# Editing an antibody Fv against an archaeal YhbY family RNA-binding protein

The target is a YhbY family RNA-binding protein from Archaea, possibly a single domain of it: MENLRKRLNTSKPSVRIGKAGTDNIIEEIKRQLEDNGLIKIRVLKAARSERSTGEIAKEVADATNSEIIQIVGNSFGLLRRRRSLHTR

The starting antibody Fv, numbered sequentially along each chain: VH: EVQLVESGGGLVKPGGSLKLSCAASGFTFSRYSMSWVRQTPEKRLEWVAMIGARSGTTYYPDSVKGRFTISRDNAKNTLYLQMSSLRSEDTAMYYCARIFYGLILNYWGQGTLVTVSA VL: DIQMTQSPASQSASLGESVTITCLASQTIDEELAWYQQKPGKSPQLLIYAADNLADGVPSRFSGSGSGTKFSFKISSLQAEDFVSYYCQQAEDDPLTFGGGTKLEIK

Backbone model:
């Protein structure tokens, strides 16, 4: 967990959410999560007038079935959920 | 191939109205937020309107708020701009544009000219 | 509103040279700046987004840099087709605003 947060703190955002909201980016986020496992998303000022970064992060995490690692300022990190393996 | 084709421009007197159309093809129109941007005779670019893909939420700068209405018909793959109370400063080439993500415009149409003159 | 001040308004250069265009924002926009190319009689085309990311299909002689309030756009090894107009756009806050443009002319 701390190692993931350190990686997010030093990385550049790979996705931005603006005034248009999340309408056209959900599939792009899913694809990047499959490719990279961990991504950083920046919420632009134009998107925050009606909803907080936290509210947007929850909506996106739910829509992409991913886990929020942290919310810092106007950015948040998403982690791909691993498929469950049935162990005995 | 992504195509955006504007129409409906023309010559109109101050106080008049026009409705612009933008026919979209080559992509899933209903998944993309869309914008109108105009270019004045002085070549300045000005954002005019934005509409969300699913929600249909609309946004305008103060310079056109109350006079212009953006709308879309996802069944017809068409974006509209209803302009009313037109002024001489509304004279411009009007472009339809597709929003990439955030507020970036990755495809633009060829434009339709609106001239507001007495 | 965030004002974008683009300079120079016009620039002359020769084939093979490099040029740099600057945009200043009236307040911080972090990295949220795009650059567009507009050929005569055509609509603008996206070249660069988020200050330094090349759009798909854009030649590597185009580059961008900057953050906060000052941004630069550079064309290395100028080709004949590069002598057209360029615009910056801030994408941080509404209303979306553009720089005044730079017309690049061949000497």
């Amino acid at each position: 967990m701390e190692n993931l947060r350190k990686r997010l703190n030093t990385s550049k955002p790979s996705v931005r959410i603006g005034k248009a909201g999340t309408d056209n980016i959900i599939e792009e986020i899913k694809r990047q999560l499959e490719d990279n496992g961990l991504i950083k998303i920046r919420v632009l000022k134009a998107a925050r007038s009606e909803r907080s970064t936290g509210e947007i992060a929850k909506e996106v995490a739910d829509a992409t079935n991913s886990e929020i690692i942290q919310i810092v300022g106007n950015s948040f990190g998403l982690l791909r959920r691993r498929r469950s393996l049935h162990t005995r | 191939e992504v195509q955006l084709v504007e129409s409906g421009g023309g010559l109109v007197k101050p106080g008049g109205s026009l409705k612009l159309s933008c026919a979209a093809s080559g992509f899933t129109f209903s998944r993309y937020s869309m914008s109108w941007v105009r270019q004045t005779p002085e070549k300045r670019l000005e954002w005019v309107a934005m509409i969300g893909a699913r929600s249909g939420t609309t946004y305008y700068p103060d310079s056109v708020k109350g006079r212009f209405t953006i709308s879309r018909d996802n069944a017809k793959n068409t974006l509209y701009l209803q302009m009313s109370s037109l002024r001489s400063e509304d004279t411009a080439m009007y472009y339809c544009a597709r929003i990439f993500y955030g507020l970036i415009l990755n495809y633009w149409g060829q434009g339709t000219l609106v001239t507001v003159s007495a | 509103d965030i004002q974008m001040t683009q300079s120079p308004a016009s620039q002359s250069a020769s084939l093979g040279e490099s040029v740099t265009i600057t945009c200043l924002a009236s307040q911080t926009i972090d990295e949220e700046l795009a650059w567009y190319q507009q050929k005569p009689g055509k609509s603008p085309q996206l070249l660069i987004y988020a200050a330094d990311n090349l759009a798909d299909g854009v030649p590597s002689r185009f580059s961008g840099s900057g953050s906060g309030t000052k941004f630069s756009f550079k064309i290395s090894s100028l080709q004949a087709e590069d002598f057209v107009s360029y615009y910056c756009q801030q994408a941080e806050d509404d209303p979306l605003t553009f720089g005044g443009g730079t017309k690049l002319e061949i000497k």

All structures and binding effects here are computed, and none is measured.

## Variant 1: heavy-chain Ser33His

Heavy-chain Ser33, in CDR-H1, only grazes the target's Ala20 and Asn24. Note on Ser33His: predicted binding goes down.

The variant cannot be placed reliably on the target, so its contacts are unknown. A histidine ring may simply need more room than this spot offers. The starting design remains the best design so far.

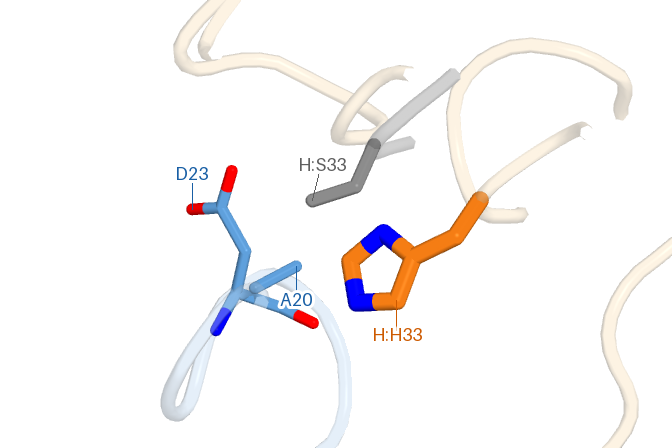
Heavy-chain Ser33His near the target's Ala20 and Asp23, with the old side chain in gray, the new one in orange and target residues in blue. The close-ups each come from a single predicted structure, whose polar contacts are dashed; the text goes by what most predictions agree on, which may be fewer bonds.

## Variant 2: heavy-chain Leu103Phe/light-chain Asp30Glu

Heavy-chain Leu103, in CDR-H3, makes slight contact with the target's Lys19, Leu44 and Ala46. Light-chain Asp30, in CDR-L1, rests against the target's Arg42 and forms a salt bridge with it. The Leu103Phe/Asp30Glu pair is predicted to enhance affinity for the target.

Phe103 lies against target Lys19, Glu30 keeps the bridge to Arg42, and heavy-chain Ser55 gains a hydrogen bond to target Asp23. The ring may cover the lysine's hydrocarbon stem better, and the longer acid may reach the arginine more easily, but this variant cannot separate the two. Both edits are carried forward.

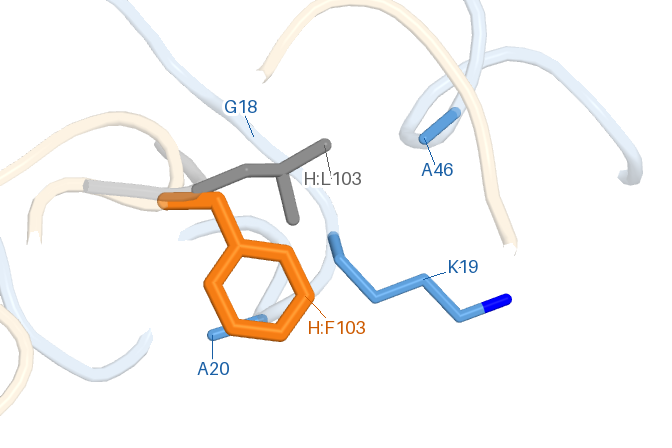
Heavy-chain Leu103Phe with the target's Gly18, Lys19, Ala20 and Ala46.

## Variant 3: heavy-chain Arg31Lys/light-chain Asp94Glu

Heavy-chain Arg31, in CDR-H1, brushes the target's Asp23, Asn24 and Glu27. Light-chain Asp94, in CDR-L3, lies against target Lys19 in a salt bridge. Predicted affinity for the Arg31Lys/Asp94Glu variant goes down.

Lys31 still skims Asn24 and Glu27 but no longer Asp23, while Glu94 keeps the bridge and also touches target Ala46. These small shifts do not explain the drop, though they show that preserving charge does not guarantee a neutral edit. Neither edit is kept.

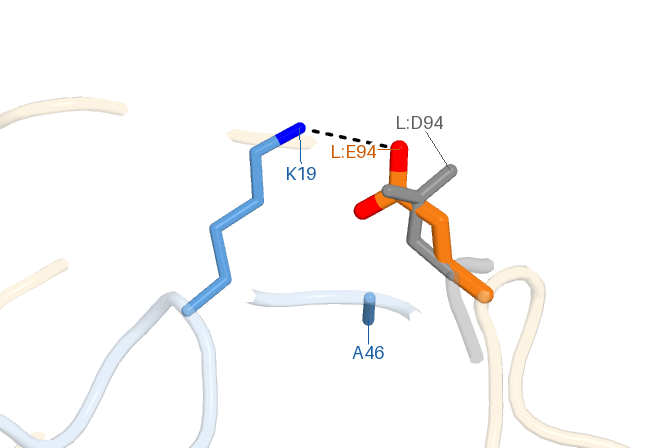
Light-chain Asp94Glu with the target's Lys19 and Ala46.

## Variant 4: heavy-chain Tyr101Asp/light-chain Asp94Pro

Heavy-chain Tyr101, in CDR-H3, leans on Val15 and Arg16 in a strand of the target, and light-chain Asp94 pairs with target Lys19. Judged against the best design so far, the Tyr101Asp/Asp94Pro variant's predicted hold on the target is far looser.

No dependable bound structure emerges. Aspartate puts a short, charged group where a ring met valine, while proline removes the lysine's charged partner and constrains CDR-L3. Either could be costly, and both are dropped.

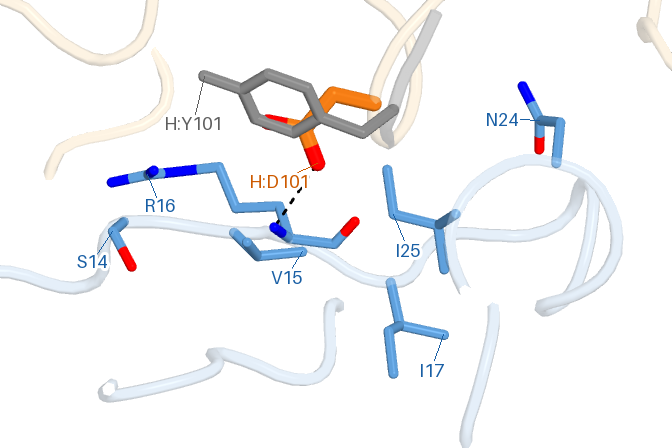
Heavy-chain Tyr101Asp with the target's Ser14, Val15, Arg16, Ile17, Asn24 and Ile25.

## Variant 5: heavy-chain Ala53Glu

Heavy-chain Ala53, in CDR-H2, sits against Asp23 in a loop of the target. With Ala53Glu in place, modelled binding is about the same as for the best design so far.

Glu53 touches target Asp23 and Asn24 and hydrogen-bonds to the Asn24 backbone, and light-chain Gln27 gains a hydrogen bond to target Lys45. However, the edit also brings a negative charge close to Asp23, and that repulsion plausibly cancels the gains. Ala53 stays.

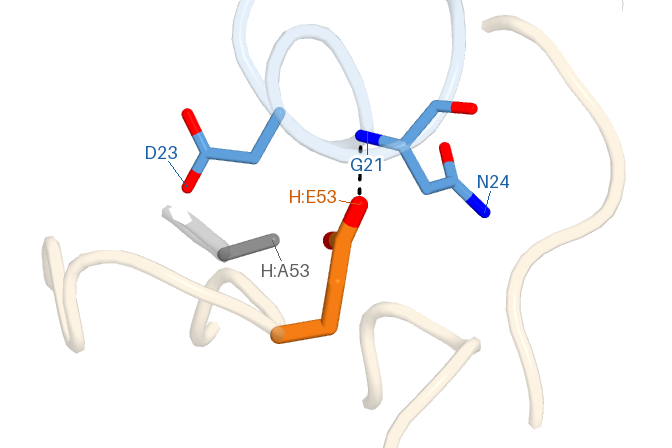
Heavy-chain Ala53Glu with the target's Gly21, Asp23 and Asn24.

## Variant 6: heavy-chain Tyr101Trp

The ring of heavy-chain Tyr101 contacts the target's Val15 and Arg16. Versus the best design so far, Tyr101Trp is predicted to bind better.

Trp101 keeps those neighbours and extends to target Ser14 and Ile25. The broader coverage of a partly nonpolar patch probably outweighs the loss of a hydrogen bond from light-chain Glu92 to the backbone of target Lys45. Trp101 is carried forward.

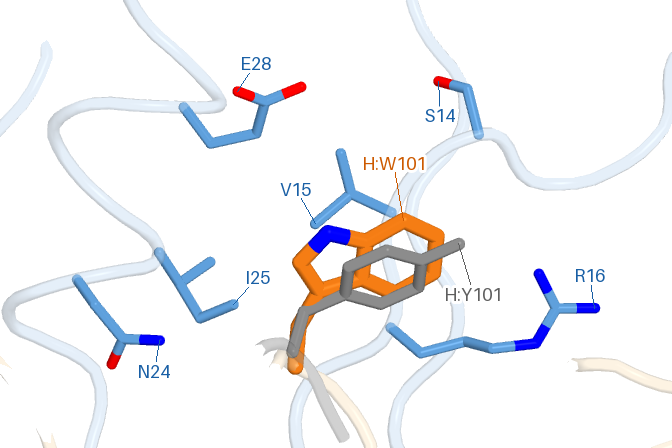
Heavy-chain Tyr101Trp with the target's Ser14, Val15, Arg16, Asn24, Ile25 and Glu28.

## Variant 7: light-chain Asp93Met

Light-chain Asp93, in CDR-L3, touches Lys45 in a helix of the target and forms a salt bridge with it. Note on Asp93Met: predicted binding goes down sharply.

The modelled complex is too uncertain to read contacts from. Methionine is uncharged, so the loss of the salt bridge is a likely contributor. Asp93 is retained.

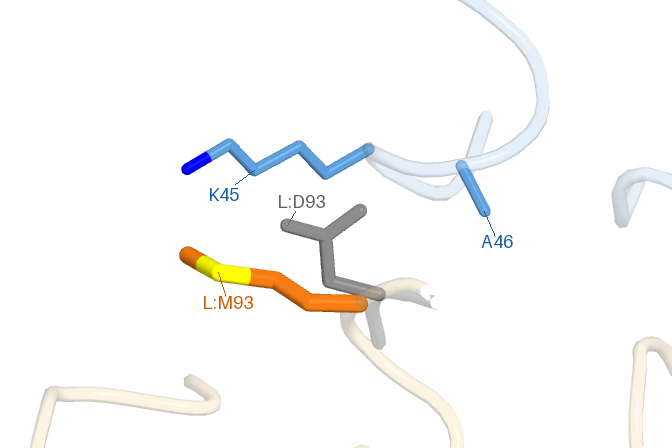
Light-chain Asp93Met, laid onto the earlier design's pose, with the target's Lys45 and Ala46.

## Variant 8: light-chain Glu30Asp

This edit returns light-chain Glu30, which contacts and bridges to target Arg42, to its starting identity. The Glu30Asp substitution is expected to reduce affinity for the target.

Asp30 still forms the bridge, but heavy-chain Gly102 loses its backbone-to-backbone hydrogen bond with target Arg16. The shorter acid may shift slightly how the whole Fv sits. Because this edit comes alone, it suggests that glutamate contributed to the gain in variant 2. Glu30 stays.

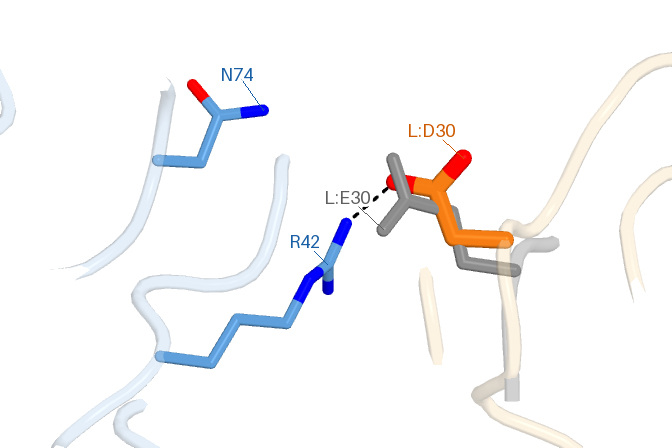
Light-chain Glu30Asp with the target's Arg42 and Asn74.

## Variant 9: light-chain Asp93Tyr

Light-chain Asp93, the charged partner of target Lys45, now becomes aromatic. Predicted affinity for the Asp93Tyr variant falls.

Tyr93 lies against the lysine but cannot form a salt bridge. Together with the methionine result, this suggests that contact alone does not replace the negative charge. Why tyrosine costs less than methionine is unclear. The edit is dropped.

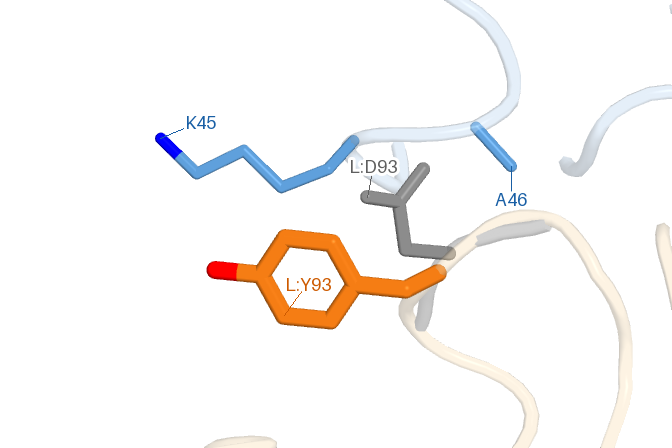
Light-chain Asp93Tyr with the target's Lys45 and Ala46.

## Variant 10: light-chain Glu32Asp

Light-chain Glu32, in CDR-L1, nestles against the target's Arg16 and Leu44 and forms salt bridges with Arg16 and Arg42. Judged against the best design so far, the Glu32Asp variant's computed hold on the target is much looser.

Asp32 keeps the bridges and the Leu44 contact but no longer fits snugly against Arg16. Glutamate's extra methylene probably provides both that fit and better reach to the arginines, although the visible change is small for so large a drop. Glu32 stays.

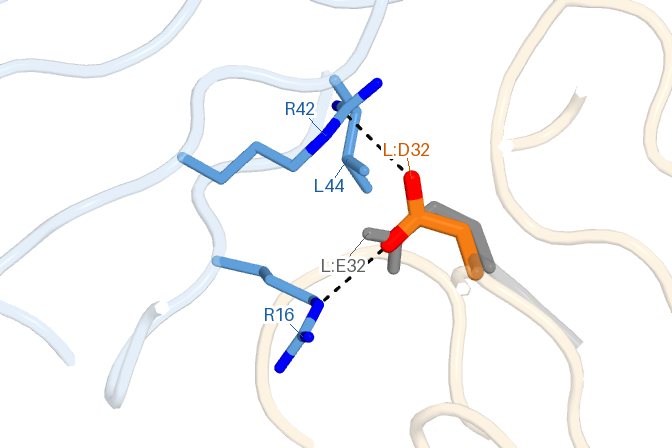
Light-chain Glu32Asp with the target's Arg16, Arg42 and Leu44.

## Variant 11: heavy-chain Tyr32Gly/Ser33Ala

In CDR-H1, heavy-chain Tyr32 just reaches target Asn24, and Ser33 grazes Ala20 and Asn24. With Tyr32Gly/Ser33Ala in place, predicted binding is about the same as for the best design so far.

Gly32 remains at the fringe of Asn24, while Ala33 settles against it. The tyrosine ring may add little, or the two edits may offset each other. Set beside the histidine result, this fits a preference for a small residue at heavy-chain position 33. Neither edit is adopted.

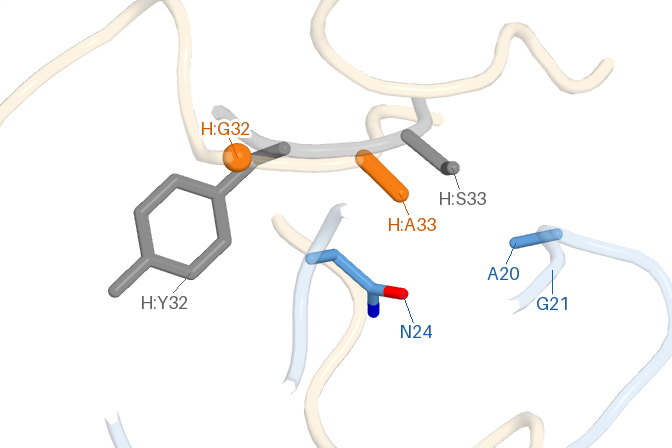
Heavy-chain Tyr32Gly/Ser33Ala with the target's Ala20, Gly21 and Asn24.

## Variant 12: heavy-chain Trp101Gln

Heavy-chain Trp101 covers the target's Ser14, Val15, Arg16 and Ile25. Versus the best design so far, Trp101Gln binds better in the prediction.

Gln101 touches only Val15 and Arg16, but it hydrogen-bonds to the Arg16 backbone. The backbone of heavy-chain Arg54 also gains a hydrogen bond to target Asp23. Tryptophan's extra coverage improved on tyrosine, yet a well-placed bond to the target's strand appears to be worth more still. Gln101 is carried forward.

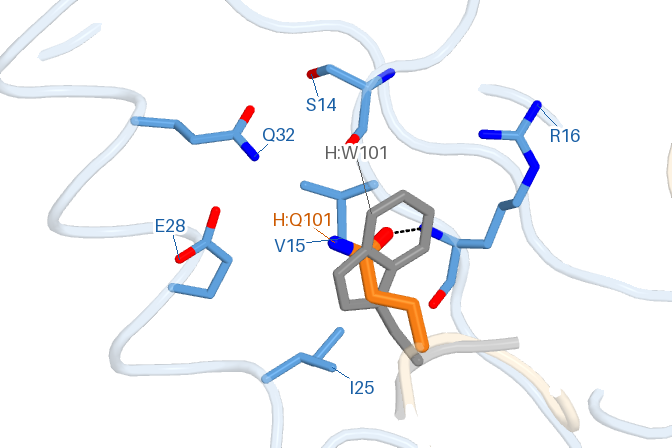
Heavy-chain Trp101Gln with the target's Ser14, Val15, Arg16, Ile25, Glu28 and Gln32.

## Variant 13: heavy-chain Ala53Glu/light-chain Asp94Gly

Heavy-chain Ala53 now both touches target Asp23 and hydrogen-bonds to it through its own backbone. Light-chain Asp94 contacts target Lys19 and Ala46 and bridges to the lysine. Note on Ala53Glu/Asp94Gly: predicted binding goes down.

Glu53 bonds to the Asp23 backbone but again sets like charges close together. Gly94 loses Lys19 and scarcely reaches Ala46. Heavy-chain Met50 also comes away from Lys19, and heavy-chain Arg54 loses its backbone bond to Asp23. Since Ala53Glu alone was predicted to be neutral, the lost salt bridge is the likelier cause, although that test used an earlier design. Both edits are dropped.

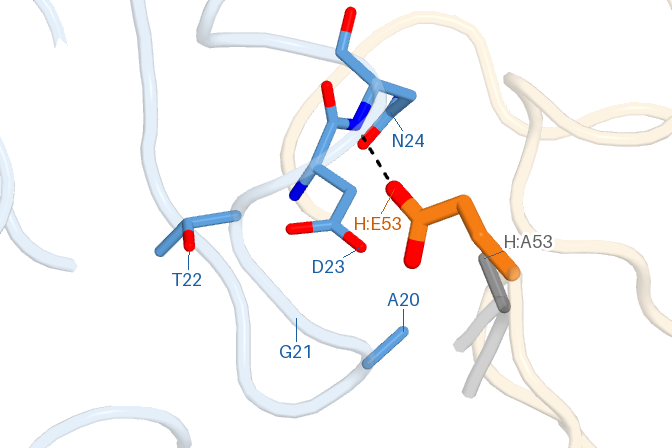
Heavy-chain Ala53Glu with the target's Ala20, Gly21, Thr22, Asp23 and Asn24.

## Variant 14: heavy-chain Ile99Val/Gln101Leu

In CDR-H3, the backbone of heavy-chain Ile99 hydrogen-bonds to target Asn24, while Gln101 touches Val15 and Arg16 and bonds to the Arg16 backbone. The Ile99Val/Gln101Leu pair is predicted to reduce affinity for the target greatly.

Val99 makes no lasting contact, and Leu101 only skims Ser14, Val15 and Arg16. On the heavy chain, Gly102 loses its bond to Arg16, Ala53 its bond to Asp23, and Met50 its contact with Lys19. Light-chain Gln27 gains a bond to target Lys45, evidently too little to compensate. Leucine offers neither an amide nor a broad ring, which may loosen CDR-H3, but Val99 could share the blame. Neither edit is kept.

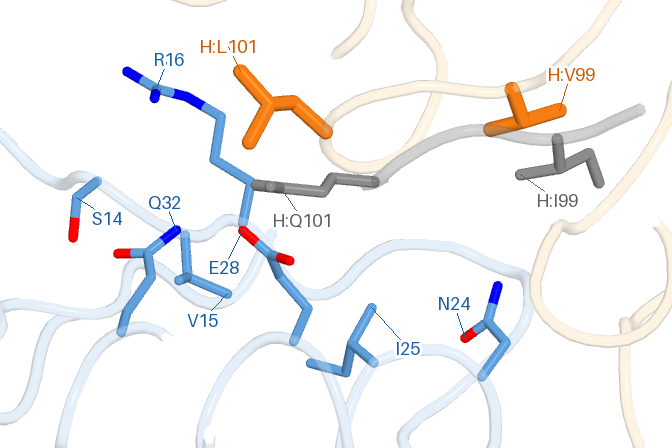
Heavy-chain Ile99Val/Gln101Leu with the target's Ser14, Val15, Arg16, Asn24 and Ile25.

## Variant 15: heavy-chain Phe103Asp

Heavy-chain Phe103 rests against the target's Lys19 and Ala46. Predicted affinity for the Phe103Asp variant goes up.

Asp103 tucks against target Gly18 and Lys19 and hydrogen-bonds to the backbone of Lys19 and Ala20. Heavy-chain Ser33 gains a bond to the Ala20 backbone too. A short carboxylate is well suited to accepting bonds from a loop's backbone NH groups, which neither leucine nor phenylalanine side chains can do. This apparently outweighs the loss of heavy-chain Ala53's bond to Asp23 and light-chain Glu30's bridge to Arg42. Asp103 is kept.

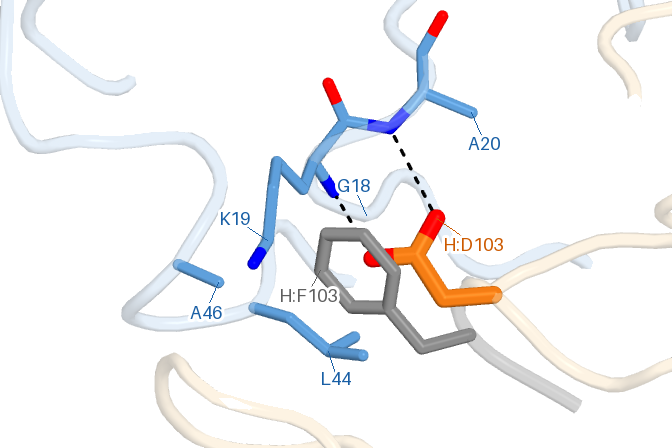
Heavy-chain Phe103Asp with the target's Gly18, Lys19, Ala20, Leu44 and Ala46.

## The resulting design

Variant 15 is the best design overall: VH: EVQLVESGGGLVKPGGSLKLSCAASGFTFSRYSMSWVRQTPEKRLEWVAMIGARSGTTYYPDSVKGRFTISRDNAKNTLYLQMSSLRSEDTAMYYCARIFQGDILNYWGQGTLVTVSA VL: DIQMTQSPASQSASLGESVTITCLASQTIEEELAWYQQKPGKSPQLLIYAADNLADGVPSRFSGSGSGTKFSFKISSLQAEDFVSYYCQQAEDDPLTFGGGTKLEIK

It differs from the start by heavy-chain Tyr101Gln/Leu103Asp and light-chain Asp30Glu. It is predicted to bind far better than the starting design, and its interface is modelled with confidence.

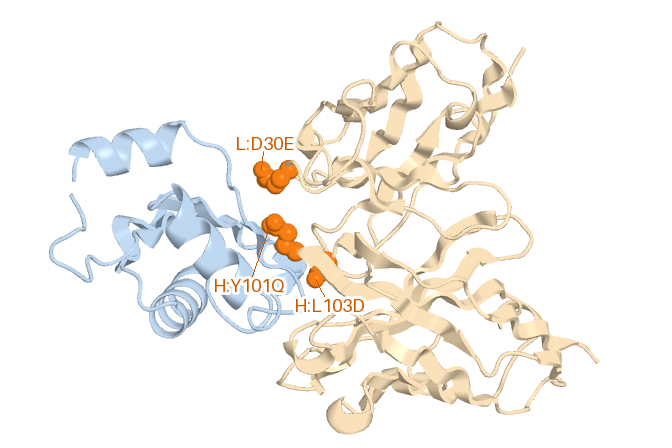
The whole final complex, with the target in pale blue, the binder in pale orange and the side chains that differ from the start as orange spheres.

## What this target wants from a binder

The predictions favor an acidic light chain facing the target's basic residues. Light-chain Glu32 pairs with Arg16 and Arg42, Asp52 with Lys12, Glu92 with Arg42, Asp93 with Lys45 and Asp94 with Lys19. Glu92 also bonds backbone to backbone with target Lys45 and Ala46, though neither it nor Asp52 is tested by an edit. Length matters along with charge: glutamate is preferred at light-chain positions 30 and 32, even though Glu30 ends up touching Arg42 without a bridge.

In CDR-H3, the predictions favor hydrogen bonds to the target's backbone between Arg16 and Ala20 over aromatic bulk. Heavy-chain Gln101 and Gly102 engage Arg16, and Asp103 engages Lys19 and Ala20. Around them, a small residue suits heavy-chain position 33 beside Ala20, the unedited Met50 and Tyr59 lie against Lys19, and Arg54 supplies a positive partner for Asp23.

The predictions disfavor removing the charge of light-chain Asp93, shortening light-chain Glu30 or Glu32, and putting histidine at heavy-chain position 33. An acid at heavy-chain position 53, next to the target's Asp23, brings no predicted gain. Replacing light-chain Asp94, or putting aspartate or leucine at heavy-chain position 101, also looks risky, although those edits are seen only in combination with others.